# Designing a minibinder for a response regulator receiver domain

The target is a response regulator receiver domain-containing protein from Bacteroidota.

Target sequence: MSTKKVFVVEDDEDIRLLIDYILKDDLYQVQLFPDVNTLKKGLSLELPALIVLDIMLPDGDGVEICRQLKEDAATTHIPVLLMSAHRSKREMQENAHSDGFISKPFDINLFKAKVDEYMMAS

Starting binder: SRRERRRERRREAREEWAEKIEDGDFSADDIRDFLREYFDDDDDFEEFLKTILKALFTMMKKEGGGDVDPEEVLEWLAKNLDTLLDKYEKEE

Predicted starting complex, target first:
């Protein structure tokens, strides 16, 4: 049985490298995507145990993408954590379909613990 | 050995840094001085640190239009730097 993966979608290269570093772990693997298009290609090849998804992406709105993932029978079972530098009342209402939320700038220990929570629960 | 002296210098630097954090008397220059003493001309660590700081600044700027509060940077480093250093040393 292969090691579980977390898919992380973040358009900034430096933030992707930081996330890769934070989440490096013997228990699961991390696969990083710069945009929605590459995420969709990745999902067509394999399904992760968790998706961490930035709301502000160059080719889409992460809130809308999360809603689409939850509405699709092939991906509805995958937990989704949304990331945002700023939270709003509207985003919290849309996140009723997401499994959780991570605020930027994120604390390293809290980010890791939040991801571990879902990677351990599956 | 060189490895043992490096570990001892790093331990001493972290103790000095911990005192500055406890006293609340530190600045961006203090952080730079600590990190230069800690990594002992390790170019890989310097590049790693640049990436971390770029990521942090980008996260702080995305919603605020370019204003990065130096006190928030120092607070983030105070909370997270030890964890970063521990992870870096495990990879080394």
């Amino acid at each position: 049985m292969s090691t579980k993966k977390v898919f992380v979608v973040e358009d900034d290269e430096d933030i992707r490298l930081l996330i890769d570093y934070i989440l490096k772990d013997d228990l699961y693997q991390v696969q990083l995507f710069p945009d929605v298009n590459t995420l969709k290609k990745g999902l067509s090849l394999e399904l992760p145990a968790l998706i961490v998804l930035d709301i502000m992406l160059p080719d889409g709105d992460g809130v809308e993408i999360c809603r689409q993932l939850k509405e699709d029978a092939a991906t509805t079972h995958i937990p989704v954590l949304l990331m945002s530098a700023h939270r709003s009342k509207r985003e919290m209402q849309e996140n009723a379909h997401s499994d959780g939320f991570i605020s930027k700038p994120f604390d390293i220990n809290l980010f890791k613990a939040k991801v571990d929570e879902y990677m351990m629960a599956s | 050995s060189r490895r043992e002296r490096r570990r001892e210098r790093r331990r001493e630097a972290r103790e000095e840094w911990a005192e500055k954090i406890e006293d609340g008397d530190f600045s961006a220059d203090d952080i730079r001085d600590f990190l230069r003493e800690y990594f002992d001309d390790d170019d890989d660590f310097e590049e790693f640190l640049k990436t971390i700081l770029k990521a942090l600044f980008t996260m702080m700027k995305k919603e605020g239009g370019g204003d990065v509060d130096p006190e928030e940077v120092l607070e983030w480093l105070a909370k997270n730097l030890d964890t970063l250093l521990d992870k870096y040393e495990k990879e080394e």

Every structure here is computed, and every gain, loss or tie is an estimate rather than a measurement.

1. What do Phe48→Pro, Leu56→Ile, Trp76→Met and Lys87→Arg do to the starting binder, our first reference? Prediction: affinity is much lower, and the complex cannot be modelled reliably. In the reference, Phe48 and Lys87 touch the target's Tyr21, while Trp76 rests against its Ile108 and hydrogen-bonds to its Phe106 backbone. Methionine cannot replicate tryptophan's ring hydrogen bond, and proline may disturb the binder's third helix.

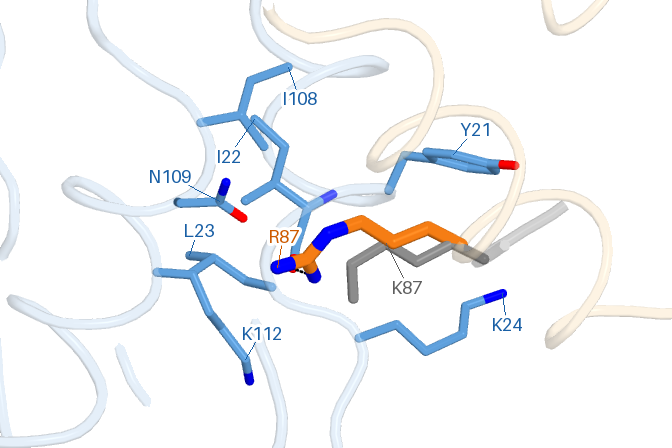
Lys87→Arg near the target's Tyr21 and Ile22, with the old side chain gray, the new one orange and target residues blue. Dashes in these pictures mark polar contacts in a single prediction; the text counts only contacts that most of the models share.

2. How does the binder respond to Lys54→Ala, Leu56→Arg, Tyr88→Asn and Glu91→Lys? Prediction: affinity falls steeply, leaving the binding arrangement uncertain. The reference's Lys54 touches the target's Asp14, and Glu91 forms a salt bridge with its Lys24. Reversing that charge could create repulsion, though the other replacements may also matter.

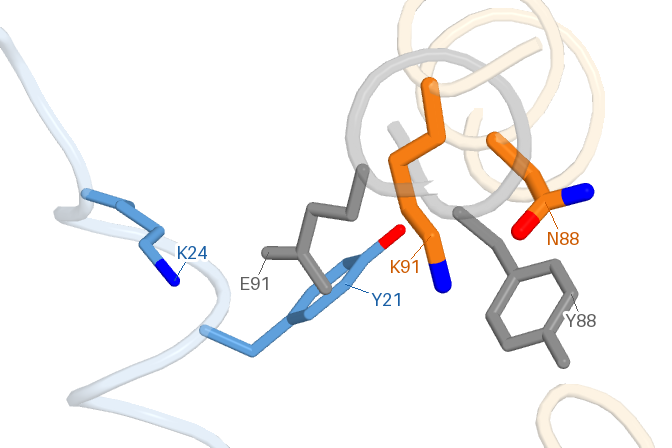
Glu91→Lys and Tyr88→Asn with the target's Tyr21 and Lys24.

3. What about Thr51→Phe, Glu63→Ala and Glu91→His? Prediction: affinity is higher, and this variant becomes the reference. On the binder's third helix, Thr51 reached only the target's Leu17, whereas Phe51 covers Leu17, Leu18 and Tyr21. A nonpolar ring plausibly suits this hydrophobic stretch of target helix. Ala63 gives up contact with the target's His86, and His91 trades the Lys24 salt bridge for a hydrogen bond to its Asp25. The three contributions cannot be separated.

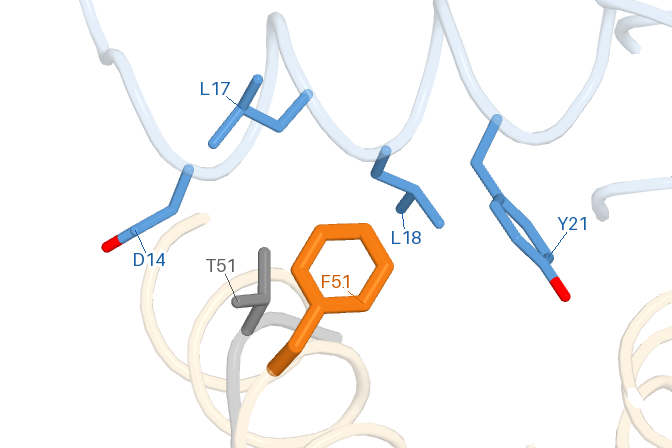
Thr51→Phe beside the target's Leu17, Leu18 and Tyr21.

4. Where do Leu56→Met, Met59→Ile and Lys62→Tyr lead? Prediction: to much lower affinity. Met56 now meets the target's Pro105, and Ile59 keeps methionine's target partners: Ile15, Lys104, Pro105 and Phe106. Tyr62, however, touches the target's Ala85 where lysine formed a salt bridge with its Glu10. Losing that charge pair is a plausible cause.

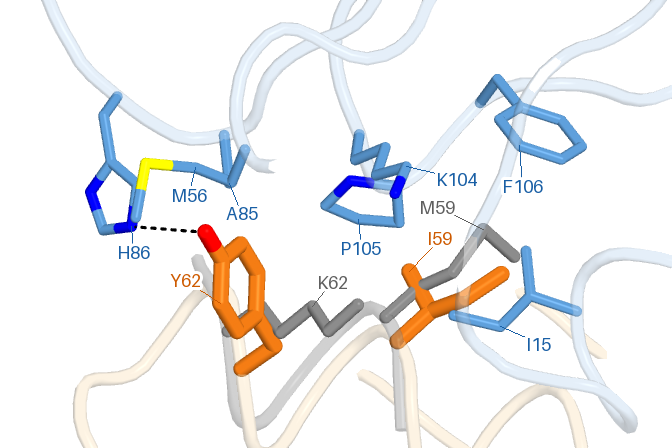
Met59→Ile and Lys62→Tyr near the target's Ile15, Ala85 and Pro105.

5. What happens with Phe51→Trp, Met59→Phe and His91→Trp? Prediction: affinity drops sharply, and no dependable complex emerges. All three enlarge side chains already touching the target. The reference's flexible Met59 fits between the target's Ile15 and its Lys104–Phe106 loop, where a rigid ring may be hard to accommodate.

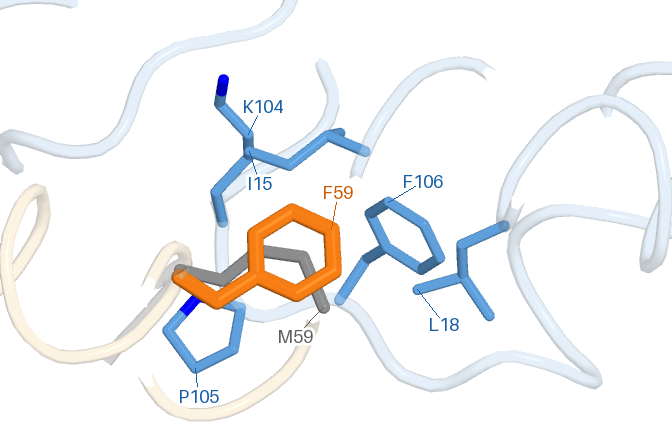
Met59→Phe with the target's Ile15, Pro105 and Phe106.

6. How do Ala55→Gly, Met60→Asn and Tyr88→His fare? Prediction: affinity is far lower, with the binder's placement in doubt. In the reference, Ala55 lies against the target's Asp14 and Leu18, and Met60 against its Pro105. Glycine and asparagine offer less nonpolar surface and favor helices less, so both packing and fold may suffer.

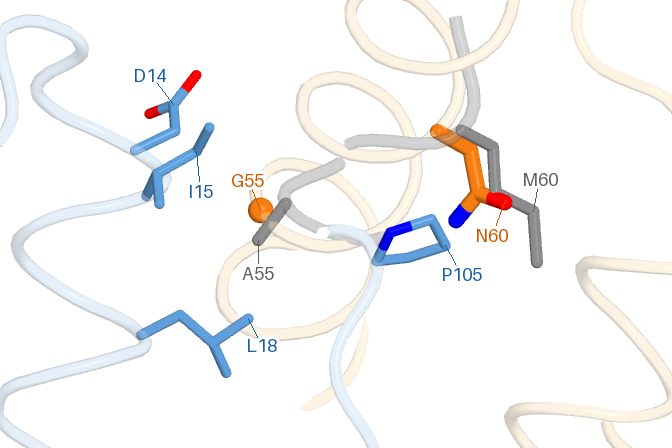
Ala55→Gly and Met60→Asn near the target's Asp14, Leu18 and Pro105.

7. What follows from Leu56→Asp, Ala63→Arg, Lys87→Gln and Lys90→Ser? Prediction: a large decrease in affinity, without a trustworthy model of the complex. The reference's Leu56 and Ala63 only graze the target near Pro105. Aspartate could be costly if Leu56 helps form the binder's core, and Arg63 could repel the target's Lys104. Gln87 also cannot keep lysine's salt bridge to the target's Asp25.

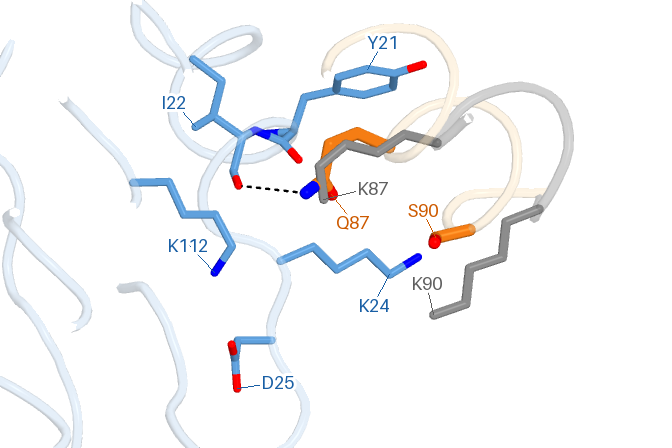
Lys87→Gln and Lys90→Ser with the target's Tyr21, Ile22 and Asp25.

8. What is the effect of Lys62→Val, Lys79→Arg and Asn80→Gln? Prediction: affinity is lower. Arg79 gains a salt bridge with the target's Asp107, and Gln80 preserves asparagine's hydrogen bond to its Ile108 backbone. Val62 loses the bridge to the target's Glu10 and makes only glancing contacts, which suggests that the new charge pair does not compensate for the old.

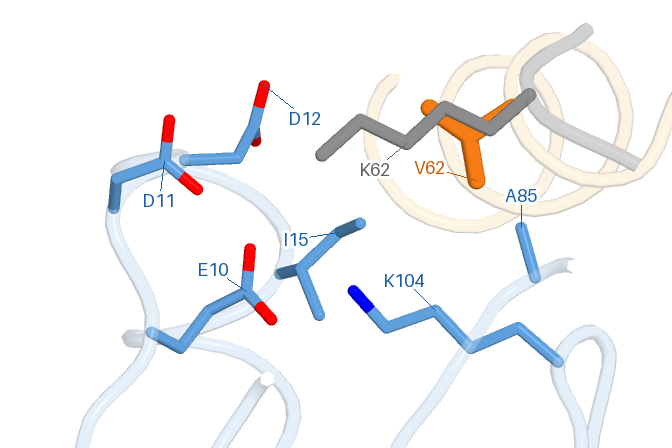
Lys62→Val near the target's Glu10, Ala85 and Lys104.

9. And Phe48→Val, Ala63→Val and Lys79→Glu? Prediction: affinity decreases. Val48 still touches the target's Tyr21, and Val63 makes firmer contact with its Ala85. On the binder's fourth helix, Glu79 puts a negative charge close to the target's Asp107, so repulsion may outweigh the extra packing.

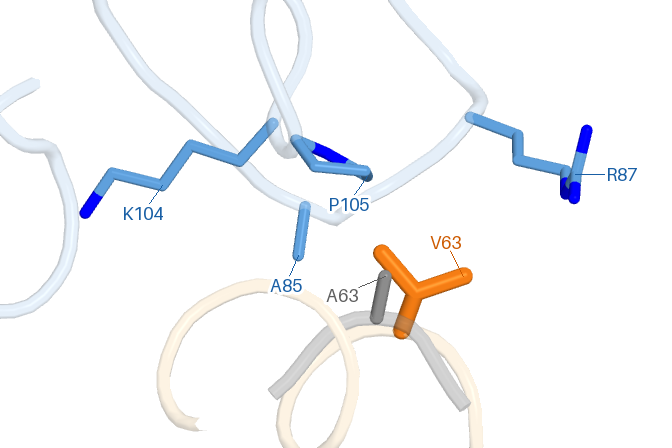
Ala63→Val beside the target's Ala85, Lys104 and Pro105.

10. How does a variant with Phe48→Met, Phe51→Tyr, Lys54→Ala and Tyr88→Trp compare? Prediction: its affinity is lower. Met48 retains contact with the target's Tyr21, but Tyr51 keeps only Leu17 of phenylalanine's target partners. Ala54 loses a salt bridge to the target's Asp14, and position 88 loses a backbone hydrogen bond with its Tyr21. Any of these losses could contribute.

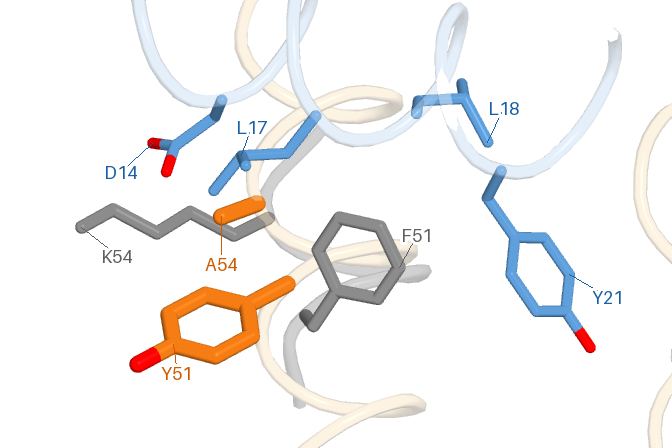
Phe51→Tyr and Lys54→Ala with the target's Asp14, Leu17, Leu18 and Tyr21.

11. What do Ala63→Trp, Asn80→Arg and His91→Tyr bring? Prediction: far lower affinity and an unresolved binding mode. The reference's compact Asn80 sits against the target's Asp107 and Ile108, hydrogen-bonding to the latter's backbone. Arginine may be too long for that geometry, and Trp63 could crowd the target's loops.

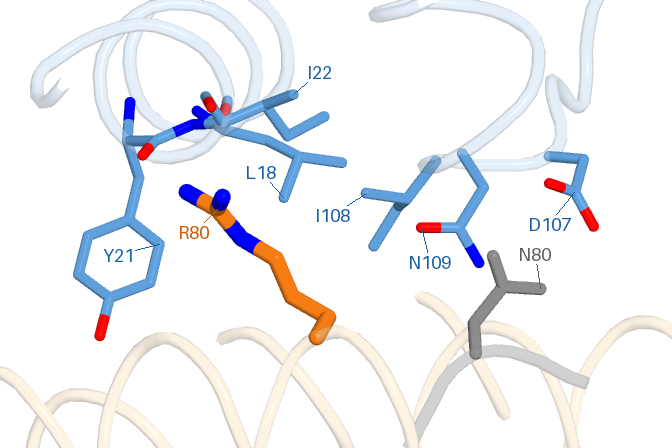
Asn80→Arg, laid onto the reference's pose, near the target's Asp107, Ile108 and Asn109.

12. What comes of Leu56→Val, Thr58→Glu, Asn80→Lys and Tyr88→His? Prediction: affinity is greatly reduced, and the model cannot place the binder convincingly. The reference's Thr58 touches the target's Asp12 and Ile15, so glutamate would probably bring like charges together. Lys80 also removes the amide that lay beside the target's Ile108.

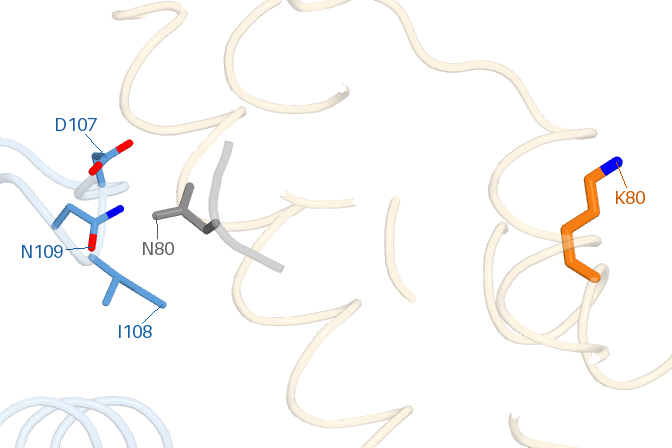
Asn80→Lys, overlaid on the reference's pose, with the target's Asp107, Ile108 and Asn109.

13. How does the binder take Met59→Gln, Thr83→Ala, Lys87→Ala and Glu92→Gln? Prediction: affinity is about unchanged, so the reference stays. Gln59 keeps most of methionine's contacts and adds a hydrogen bond to the target's Phe106 backbone. Ala83 exchanges a hydrogen bond with the target's Asn109 for contact with its Ile108. Ala87 still touches the target's Tyr21 but loses its Ile22 and Asp25, while position 92 has no lasting contact. Gains and losses may cancel.

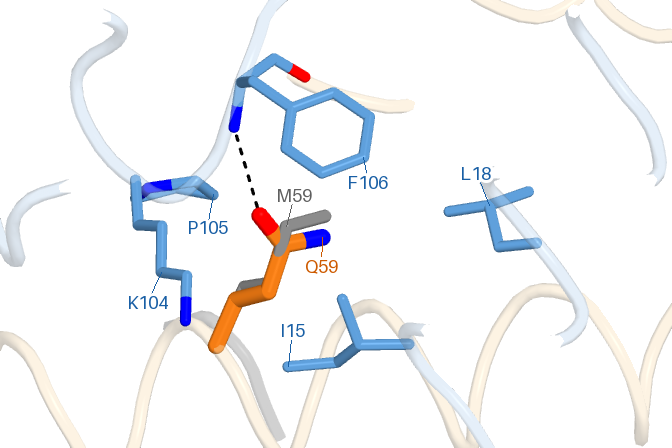
Met59→Gln among the target's Ile15, Pro105 and Phe106.

14. What results from Phe48→Val, Lys87→Tyr and His91→Arg? Prediction: much lower affinity. Val48 keeps the target's Tyr21, and Tyr87 touches its Tyr21, Ile22 and Ile108, though without lysine's polar bonds. Arg91 loses histidine's hydrogen bond to the target's Asp25 and approaches its positive Lys24. Since variant 13 tolerates losing Lys87, this repulsion or the bulk of Tyr87 seems a likelier cause.

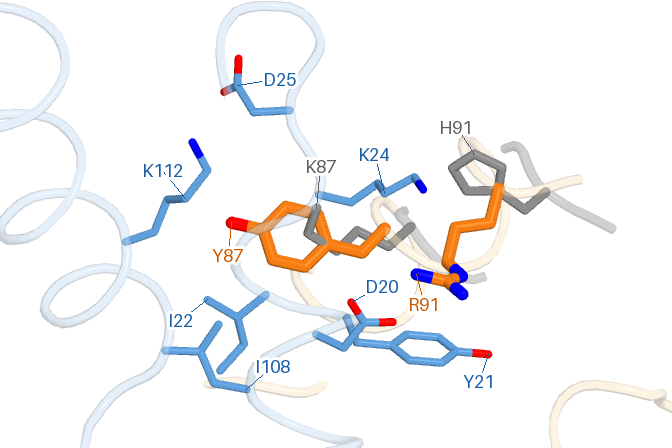
Lys87→Tyr and His91→Arg near the target's Tyr21, Lys24 and Ile108.

15. What about Phe48→Gly, Phe51→Glu and Asn80→Thr? Prediction: affinity plunges, and the interface cannot be modelled with confidence. Both of the reference's rings facing the target's Tyr21 disappear, and Glu51 would set a charge against its Leu17 and Leu18. Thr80 may also be too short to reach the target's Ile108 backbone.

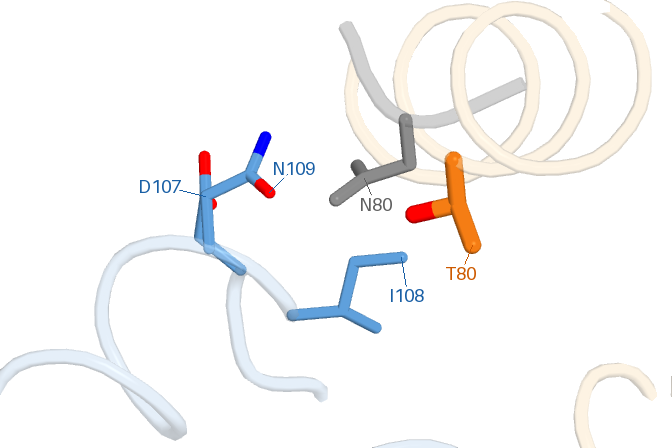
Asn80→Thr beside the target's Asp107, Ile108 and Asn109.

16. How do Phe48→Ile, Ala55→Tyr, Lys62→Trp and Lys87→Trp perform? Prediction: affinity is far lower, with no reliable bound structure. Small Ala55 already touches the target's Asp14 and Leu18, probably leaving little room for tyrosine. Trp62 also removes the positive charge that paired with the target's Glu10.

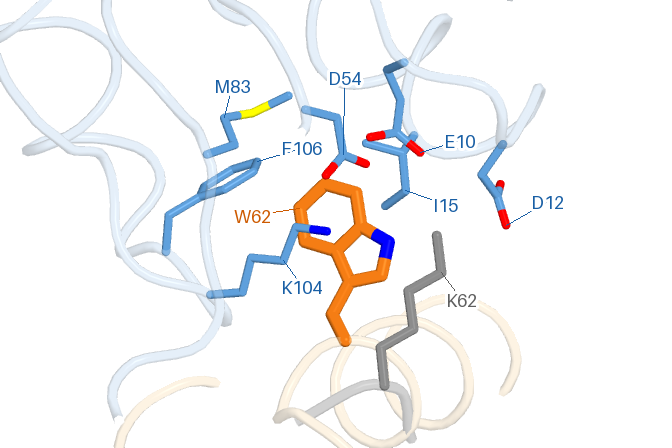
Lys62→Trp with the target's Glu10, Asp54 and Lys104.

17. What do Leu56→His, Lys62→Met and Lys87→Glu do? Prediction: they lower affinity greatly. His56 contacts the target's Pro105, and Glu87 loses the salt bridge to its Asp25. Met62 touches the target's Ile15 but cannot pair with its Glu10. Methionine resembles lysine in shape, which hints that charge matters here, although the other replacements cloud the comparison.

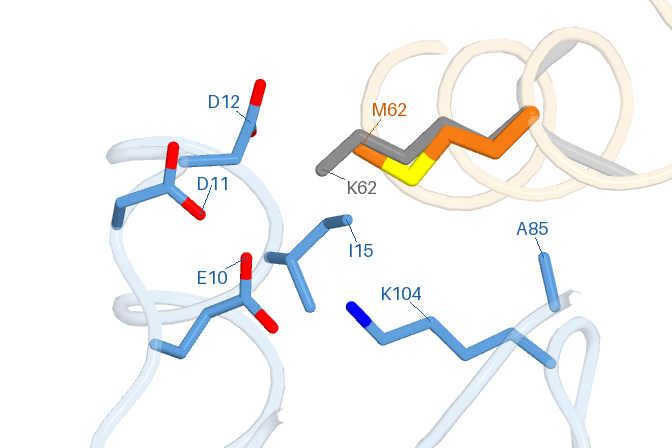
Lys62→Met near the target's Glu10, Asp11 and Ile15.

18. What happens with Glu4→Ala, Thr58→Ser, Thr83→Ala and Lys87→Ala? Prediction: affinity is higher, and this variant becomes the reference. Ser58 keeps threonine's contact with the target's Ile15 and adds a hydrogen bond to its Asp12. Ala83 and Ala87 touch the target's Ile108 and Tyr21, as in variant 13. The binder's Lys62 and Lys79 gain salt bridges with the target's Asp54 and Asp107, respectively. Ser58 and the retained Met59 may explain the difference from variant 13, but position 4, which has no lasting target contact, could act indirectly.

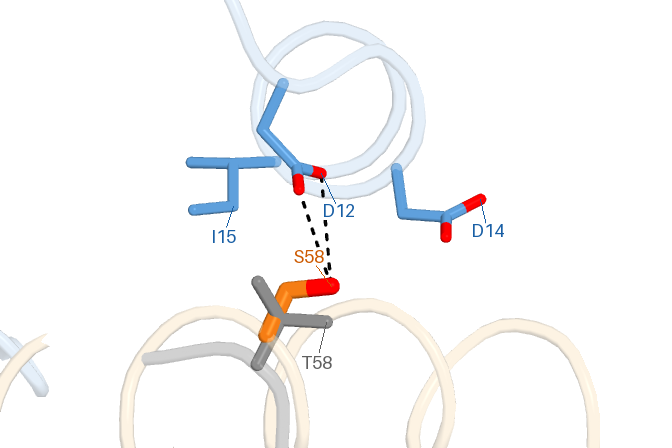
Thr58→Ser with the target's Asp12, Asp14 and Ile15.

Variant 18, which also carries the replacements from variant 3, is the best design overall. It has a confidently modelled interface and much higher predicted affinity than the starting binder.

Final binder: SRRARRRERRREAREEWAEKIEDGDFSADDIRDFLREYFDDDDDFEEFLKFILKALFSMMKKAGGGDVDPEEVLEWLAKNLDALLDAYEKHE

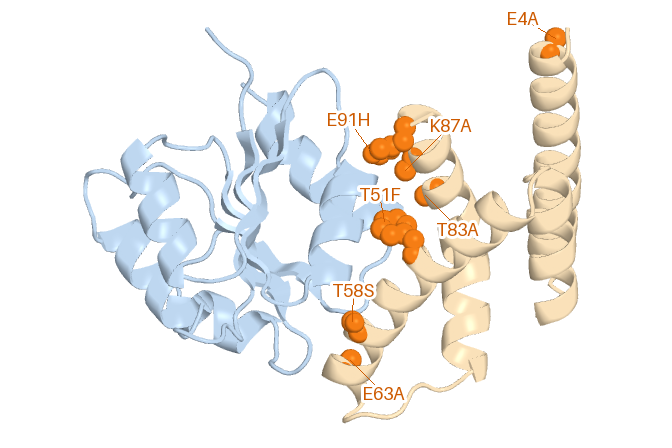
The final complex, with the target pale blue, the binder pale orange and side chains that differ from the start as orange spheres.

What does this target want? Because the replacements came in groups, each preference is an inference. On the binder's third helix, the predictions favor Phe51 over the target's Leu17, Leu18 and Tyr21, with a small alanine at 55. A flexible side chain at 59, preferably methionine, fits between the target's Ile15 and Phe106, while Met60 covers its Pro105. The target's acidic residues appear to suit a small hydroxyl at 58, facing Asp12, and lysine at 62, facing Glu10, Asp11 and Asp54.

On the fourth helix, the predictions favor surrounding the target's Ile108 with Trp76, Asn80, Ala83 and Leu84, with the first two also hydrogen-bonding to the target's backbone. Lys79 complements the target's Asp107, while Ala87, Tyr88 and His91 meet its Tyr21.

The predictions argue against negative charge at binder positions 51, 58 and 79, positive charge at 91, and an uncharged residue at 62. They also discourage bulky rings at 55, 59 and 63, helix-weakening proline or glycine, and replacing Leu56, despite its slight contact with the target.